# Tuning a minibinder against a ribosomal subunit interface protein

The target is a bacterial ribosomal subunit interface protein.

Target sequence: MQISVNTDKTIERTAGLEDHVKEVVKTALHRFGEHIGRVDVHLSEGNAQKSSDGDIRCMIEARVNGYQPIAVTDHDATLHQSIHGAADKLQRAIDSALGRLNDSKRHTSQPNFEEAEE

Starting minibinder, 91 residues: MSRRERRHVRRMRRIIRALIQRMREYLRAKGMKEAQRLLRRYAREARKLDRKKKFKEALKALQEMAEKAKPSGDPFWDVMYEDIGLAIRKA

In silico complex, binder last:
Amino acid sequence: MQISVNTDKTIERTAGLEDHVKEVVKTALHRFGEHIGRVDVHLSEGNAQKSSDGDIRCMIEARVNGYQPIAVTDHDATLHQSIHGAADKLQRAIDSALGRLNDSKRHTSQPNFEEAEE
Amino acid sequence: MSRRERRHVRRMRRIIRALIQRMREYLRAKGMKEAQRLLRRYAREARKLDRKKKFKEALKALQEMAEKAKPSGDPFWDVMYEDIGLAIRKA
Repeated sequence: MQISVNTDKTIERTAGLEDHVKEVVKTALHRFGEHIGRVDVHLSEGNAQKSSDGDIRCMIEARVNGYQPIAVTDHDATLHQSIHGAADKLQRAIDSALGRLNDSKRHTSQPNFEEAEE
Repeated sequence: MSRRERRHVRRMRRIIRALIQRMREYLRAKGMKEAQRLLRRYAREARKLDRKKKFKEALKALQEMAEKAKPSGDPFWDVMYEDIGLAIRKA
């Protein structure tokens, strides 16, 4: 699993930040094993307006073998919250995607409900 | 107090609570009882300052906690220090 961490100019990209993000993502995605190829993480602060609270945004895109790339975004008050929130969302999204893939594999001889509903 | 000031107070209080909570969760998961006791002391002080709307002082107390807890090579505390730094710039 190869993880890339990118930040905008408002967030200092240190080795510590990069290492922590990689650890959080690795922990969240560990159980999916070899299904996960490249993961790209983008951190930004969206406080461009004087009257609005700043918001920390974390976007994570994962390339899942045999599936379209999956991307999630979390907005939170802190770097820690946004990173963990996005990782949790990504874990659930991949779990759901692989669950559907496994179900399709087990039911290869069954009718596809999507064809029936058209 | 103006609506802008009330929004700022709510924003700063949300941030301070989130930072304390994240440190608490981390130290509990690591089983670091001495650091947990240290956090309780610093969090109590930070909350007192927060109630007085002394947001920079509250964040500096949390920054001191992060510095005392920062062992060599633990990236969690590097991110915590950056998080606190971002918050101080907003306060």

Every structure and binding outcome described here is a computational prediction, and none comes from an experiment.

## Helix 1 and the middle of helix 4

The first design changes arginine 7 to tyrosine in the binder's helix 1, and computed binding holds steady. Arg7 only grazes the target's Asp53, and the tyrosine brushes its Gln49 just as lightly. The starting design remains the parent sequence, the one on which new mutations are made and against which they are judged.

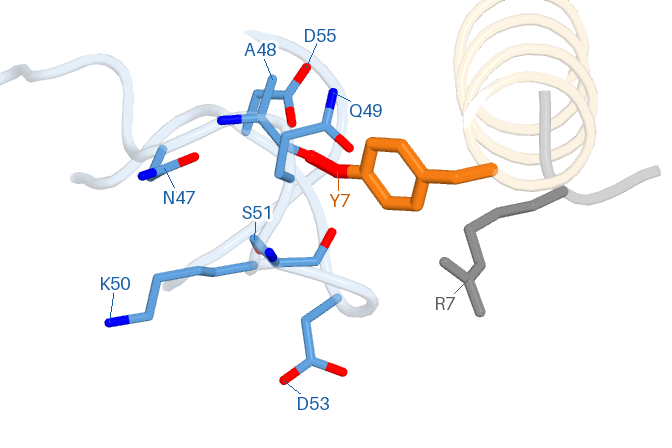
Arginine 7 to tyrosine near target Gln49 and Asp53, with the old side chain in gray, the new one in orange and target residues in blue. Throughout, dashed lines are the polar contacts of just the one model drawn; the discussion ignores those that don't recur across predictions.

Pairing arginine 11 to asparagine in helix 1 with valine 79 to alanine in helix 4 sends computed binding down sharply. In the parent, Arg11 hardly reaches the target, whereas Val79 nestles against target Leu17, His20, Leu79 and His80. Shrinking that hydrophobic contact is the likelier cause, but the mutations are not separated and the variant cannot be placed reliably on the target. Both are dropped.

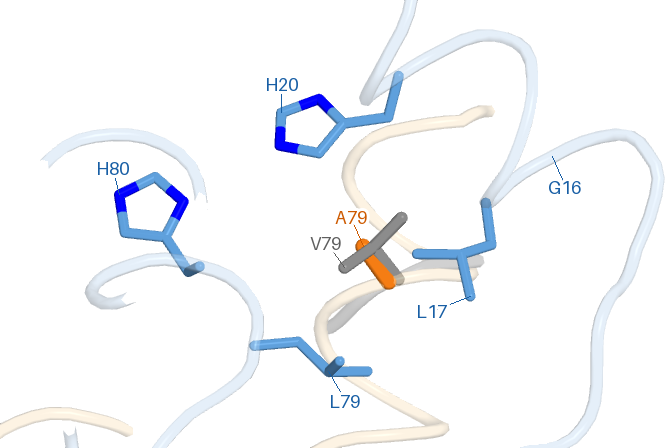
Valine 79 to alanine among target Leu17, His20, Leu79 and His80.

With glutamate 82 to glutamine in helix 4, computed binding goes up by a wide margin. Both side chains hydrogen-bond to the backbone of target Glu12 and rest against Glu12 and Leu79. Glutamate also puts a negative charge beside the acidic Glu12, so the neutral amide probably preserves the fit while removing the repulsion. This design becomes the parent sequence.

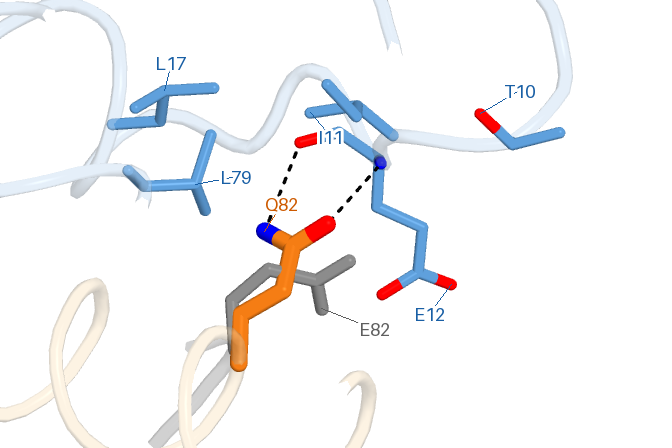
Glutamate 82 to glutamine beside target Glu12 and Leu79.

The next design combines glutamine 21 to arginine in helix 1 with glutamine 82 to glutamate, and computed binding goes down steeply. Position 21 moves from no lasting contact to a faint one with target Gln81. Glu82 again brings its charge near target Glu12, this time without the backbone hydrogen bond. Given the previous result, the reversion is the probable cause, and the parent keeps Gln82.

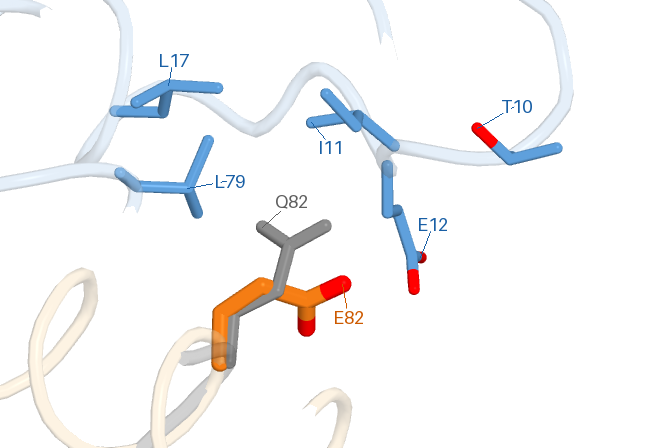
Glutamine 82 to glutamate, with target Ile11, Glu12 and Leu79.

Changing aspartate 78 to glutamate in helix 4 leaves computed binding about level. Both acids lie against target Gly16, and the longer one also hydrogen-bonds to its backbone. The added bond brings no evident benefit, so Asp78 stays.

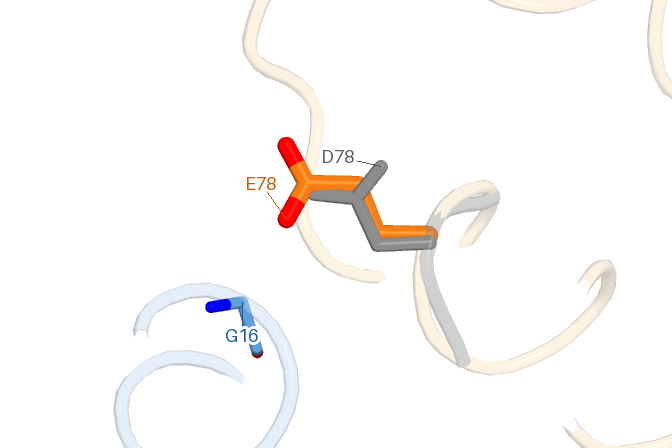
Aspartate 78 to glutamate next to target Gly16.

## Along the binding face of helix 4

When the mutation is arginine 89 to proline, computed binding goes down a long way. Arg89, near the binder's C terminus, forms a salt bridge with target Glu45, while proline makes no consistent contact. Proline also lacks the backbone NH that a helix uses for hydrogen bonding, so local distortion may add to the cost. The parent retains arginine.

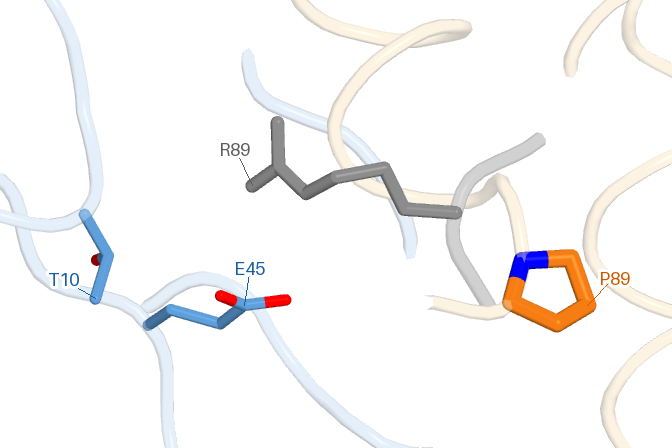
Arginine 89 to proline, with target Thr10 and Glu45.

Mutating aspartate 83 to leucine drives computed binding far down. Asp83 sits against target Thr78 and Leu79 and hydrogen-bonds to the backbone of Leu79 and His80, where a target helix begins. Such sites expose NH groups that suit a short, negative side chain, and leucine cannot bond to them. That loss plausibly explains why no dependable bound arrangement emerges, and the design is set aside.

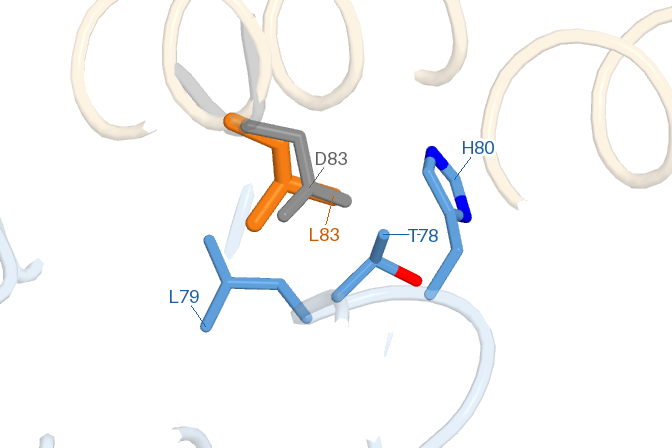
Aspartate 83 to leucine, overlaid on the parent's pose beside target Thr78, Leu79 and His80.

After a change of methionine 80 to arginine, computed binding goes down heavily. The binder's Met80 leans on target His80 and hydrogen-bonds to it through the backbone. Arginine still touches the histidine but loses the bond, while binder Val79 and Arg22 lose contact with target His80 and His84, respectively. A long, charged side chain may unsettle this whole patch, and Met80 is retained.

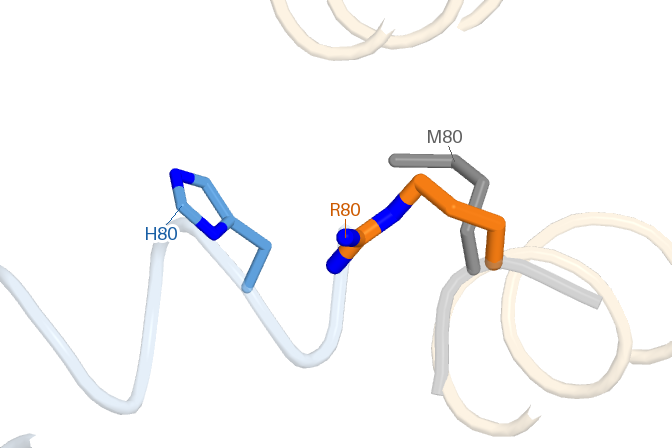
Binder methionine 80 to arginine beside target His80.

Aspartate 83 to proline takes computed binding down drastically. The prediction offers no trustworthy complex to inspect. Like leucine, proline cannot replace aspartate's hydrogen bonds to the backbone of target Leu79 and His80, and it may bend helix 4 as well. The parent sequence is unchanged.

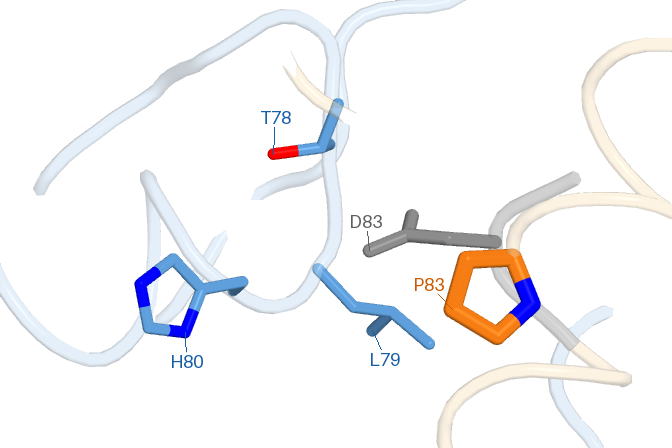
Aspartate 83 to proline, with target Thr78, Leu79 and His80.

Near the start of helix 4, phenylalanine 76 to glutamate makes computed binding go up. Phe76 rests on target His80 and bonds to it through the backbone, whereas Glu76 touches both His20 and His80 and hydrogen-bonds to His80 with its side chain. A carboxylate seems to suit these polar rings better than a phenyl group does. Elsewhere, binder Gln82 gains a hydrogen bond to target Thr14, and binder Arg22 trades target His84 for Gln81. Glu76 joins Gln82 in the parent sequence.

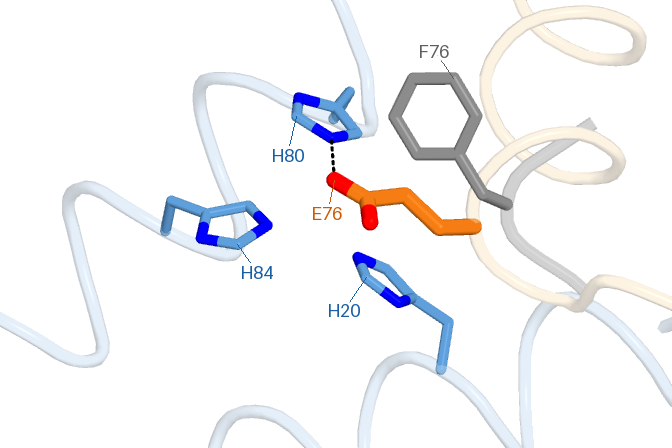
Phenylalanine 76 to glutamate near target His20, His80 and His84.

Switching glutamine 82 to lysine brings computed binding down sharply. Lysine forms a salt bridge with target Glu12 and lies against Thr14, Leu17 and Leu79, but gives up glutamine's hydrogen bonds to Thr14 and the Glu12 backbone. Binder Glu76 and Met80 also lose their packing against target His80. Since either charge fares much worse than glutamine, this spot appears to prefer a neutral hydrogen-bonding group, and Gln82 stays.

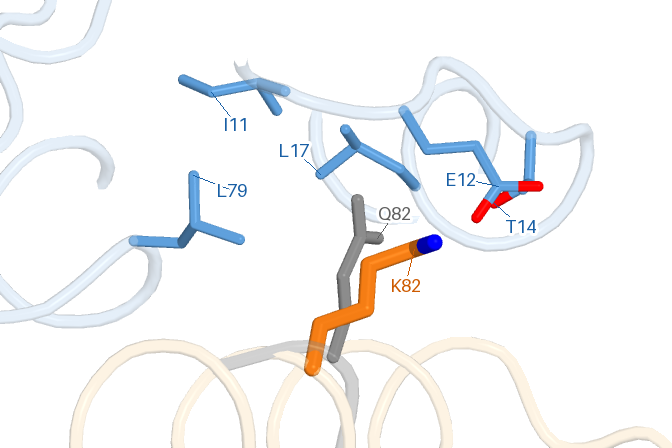
Glutamine 82 to lysine among target Glu12, Thr14, Leu17 and Leu79.

## Around the target's Thr78 and the loop at Ser52

Two helix 1 mutations come together, arginine 22 to glutamine and methionine 23 to leucine, and computed binding goes up. Arg22 lies against target His80 and Gln81, while the shorter Gln22 keeps the His80 contact and both touches and hydrogen-bonds to Thr78. Neither residue at position 23 has a stable target contact. The new bond is a plausible explanation, though leucine could contribute from within the binder. Both mutations pass into the parent sequence.

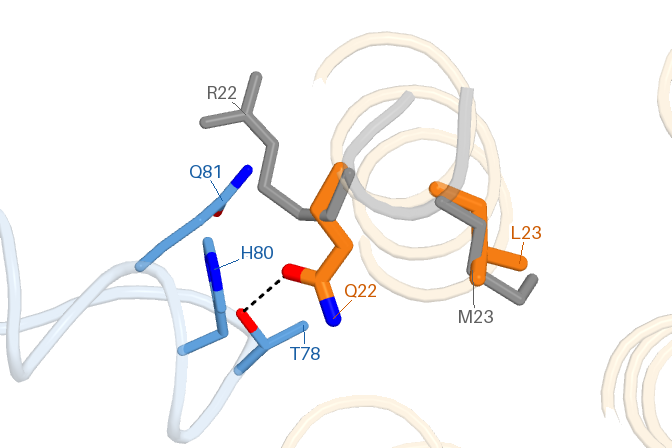
Arginine 22 to glutamine and methionine 23 to leucine, with target Thr78, His80 and Gln81.

Trimming arginine 7 to alanine has little effect on computed binding. Arginine only skims target Ala48 and Ser51, and alanine has no regular partner. Together with the tyrosine result, this suggests that position 7 contributes little, and the mutation is not kept.

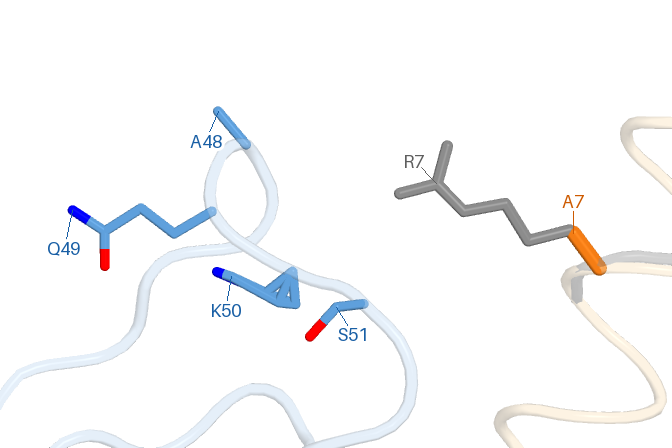
Arginine 7 to alanine near target Ala48, Gln49 and Ser51.

On lengthening aspartate 83 to glutamate in helix 4, computed binding goes down. Glutamate still touches target Thr78 and Leu79 and bonds to the Leu79 backbone, but misses the bond to His80. Binder Val79 and Leu86 also lose their hold on target Leu79. Keeping the acid appears less costly than removing it, yet one extra methylene seems to spoil the spacing. Asp83 remains.

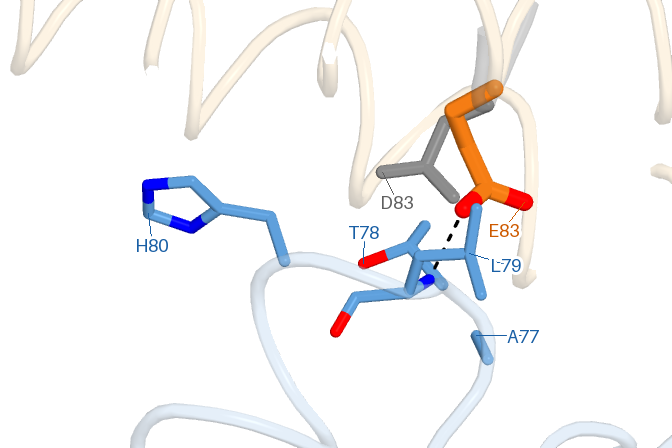
Aspartate 83 to glutamate beside target Thr78, Leu79 and His80.

Back in helix 1, arginine 14 to glutamine leaves computed binding essentially unchanged. Both residues hydrogen-bond to the backbone of target Ser52, so that bond does not seem to need a positive charge. Glutamine adds a contact with target Ala77, while binder Lys90 no longer presses against target Asp55. The parent keeps Arg14.

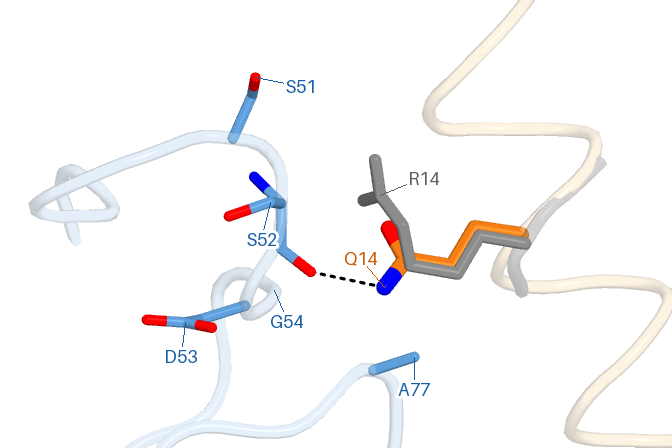
Arginine 14 to glutamine, with target Ser52, Asp53 and Ala77.

## The flanks of the interface

A design carrying glutamine 82 to tryptophan and arginine 89 to glutamine sees computed binding go down. Trp82 lies against target Glu12 and Leu79 without glutamine's hydrogen bonds to Glu12 and Thr14. Gln89 lacks arginine's salt bridge to target Glu45 and its bond to the Thr10 backbone. Either loss could be responsible, and neither mutation is carried forward.

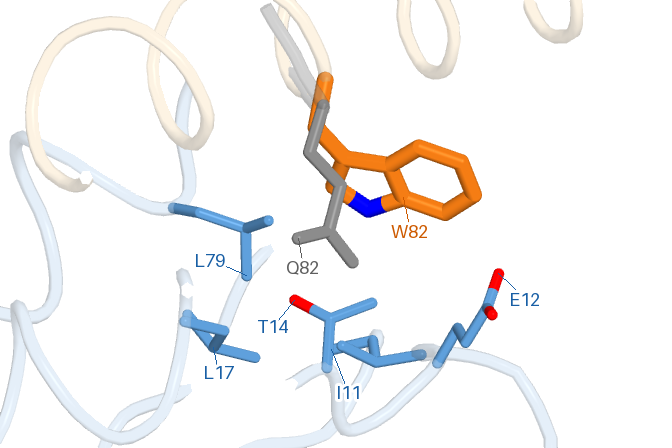
Glutamine 82 to tryptophan near target Glu12, Thr14 and Leu79.

With proline 75 to aspartate and glutamate 76 to arginine at the start of helix 4, computed binding goes down. Pro75 fits against target Gly16, Asp19 and His20, and aspartate replaces the Asp19 packing with a meeting of negative charges. Arg76 still touches target His20 and His80 but loses the hydrogen bond to His80. Repulsion and the missing bond may both matter, and the parent stands.

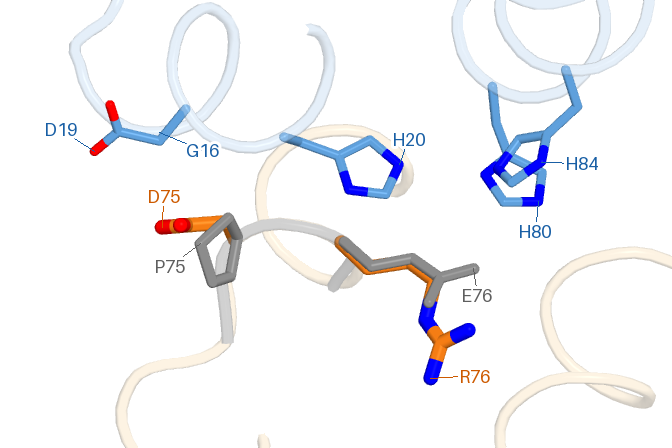
Proline 75 to aspartate and glutamate 76 to arginine, with target Gly16, Asp19, His20 and His80.

For arginine 14 to histidine in helix 1, computed binding stays about the same. The hydrogen bond moves from the backbone of target Ser52 to that of Asp53, and the ring settles against Ala77. This loop apparently accepts several polar partners, and the mutation is not adopted.

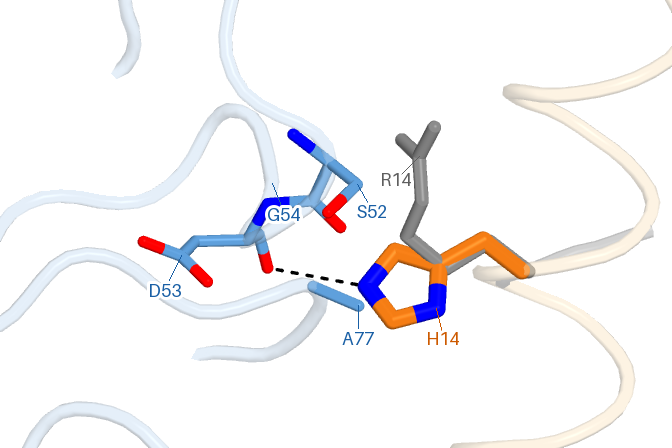
Arginine 14 to histidine beside target Ser52, Asp53 and Ala77.

## The interface as a whole

The best design overall carries arginine 22 to glutamine, methionine 23 to leucine, phenylalanine 76 to glutamate and glutamate 82 to glutamine. Its computed binding is far above that of the start, and its interface is predicted with confidence.

Its sequence: MSRRERRHVRRMRRIIRALIQQLREYLRAKGMKEAQRLLRRYAREARKLDRKKKFKEALKALQEMAEKAKPSGDPEWDVMYQDIGLAIRKA

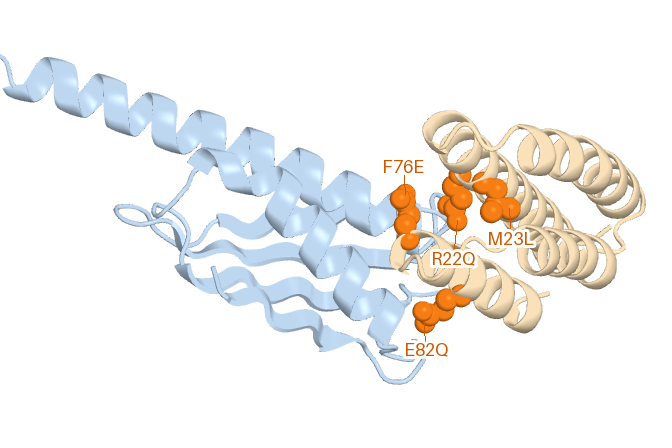
The whole final complex, with the target in pale blue, the binder in pale orange and side chains that differ from the start as orange spheres.

The predictions favor a binder that lays helix 4 across the target's Leu79 and His80. The clearest preferences are aspartate at binder position 83, sized to meet the backbone of both residues, and neutral glutamine at 82, beside target Glu12 and Thr14. They also favor methionine at 80, glutamate at 76 by the target histidines, and arginine at 89 opposite target Glu45. Hydrophobic Val79, compact Pro75 and the helix 1 combination of Gln22 and Leu23 look useful too, though their support comes only from paired mutations. Positions 7 and 14 tolerate every replacement tried.

For predicted binding, the changes to avoid are a charge of either sign at 82, a longer or nonpolar residue at 83, arginine at 80, proline at 83 or 89, and probably a smaller side chain at 79 or an acid at 75 facing the target's Asp19.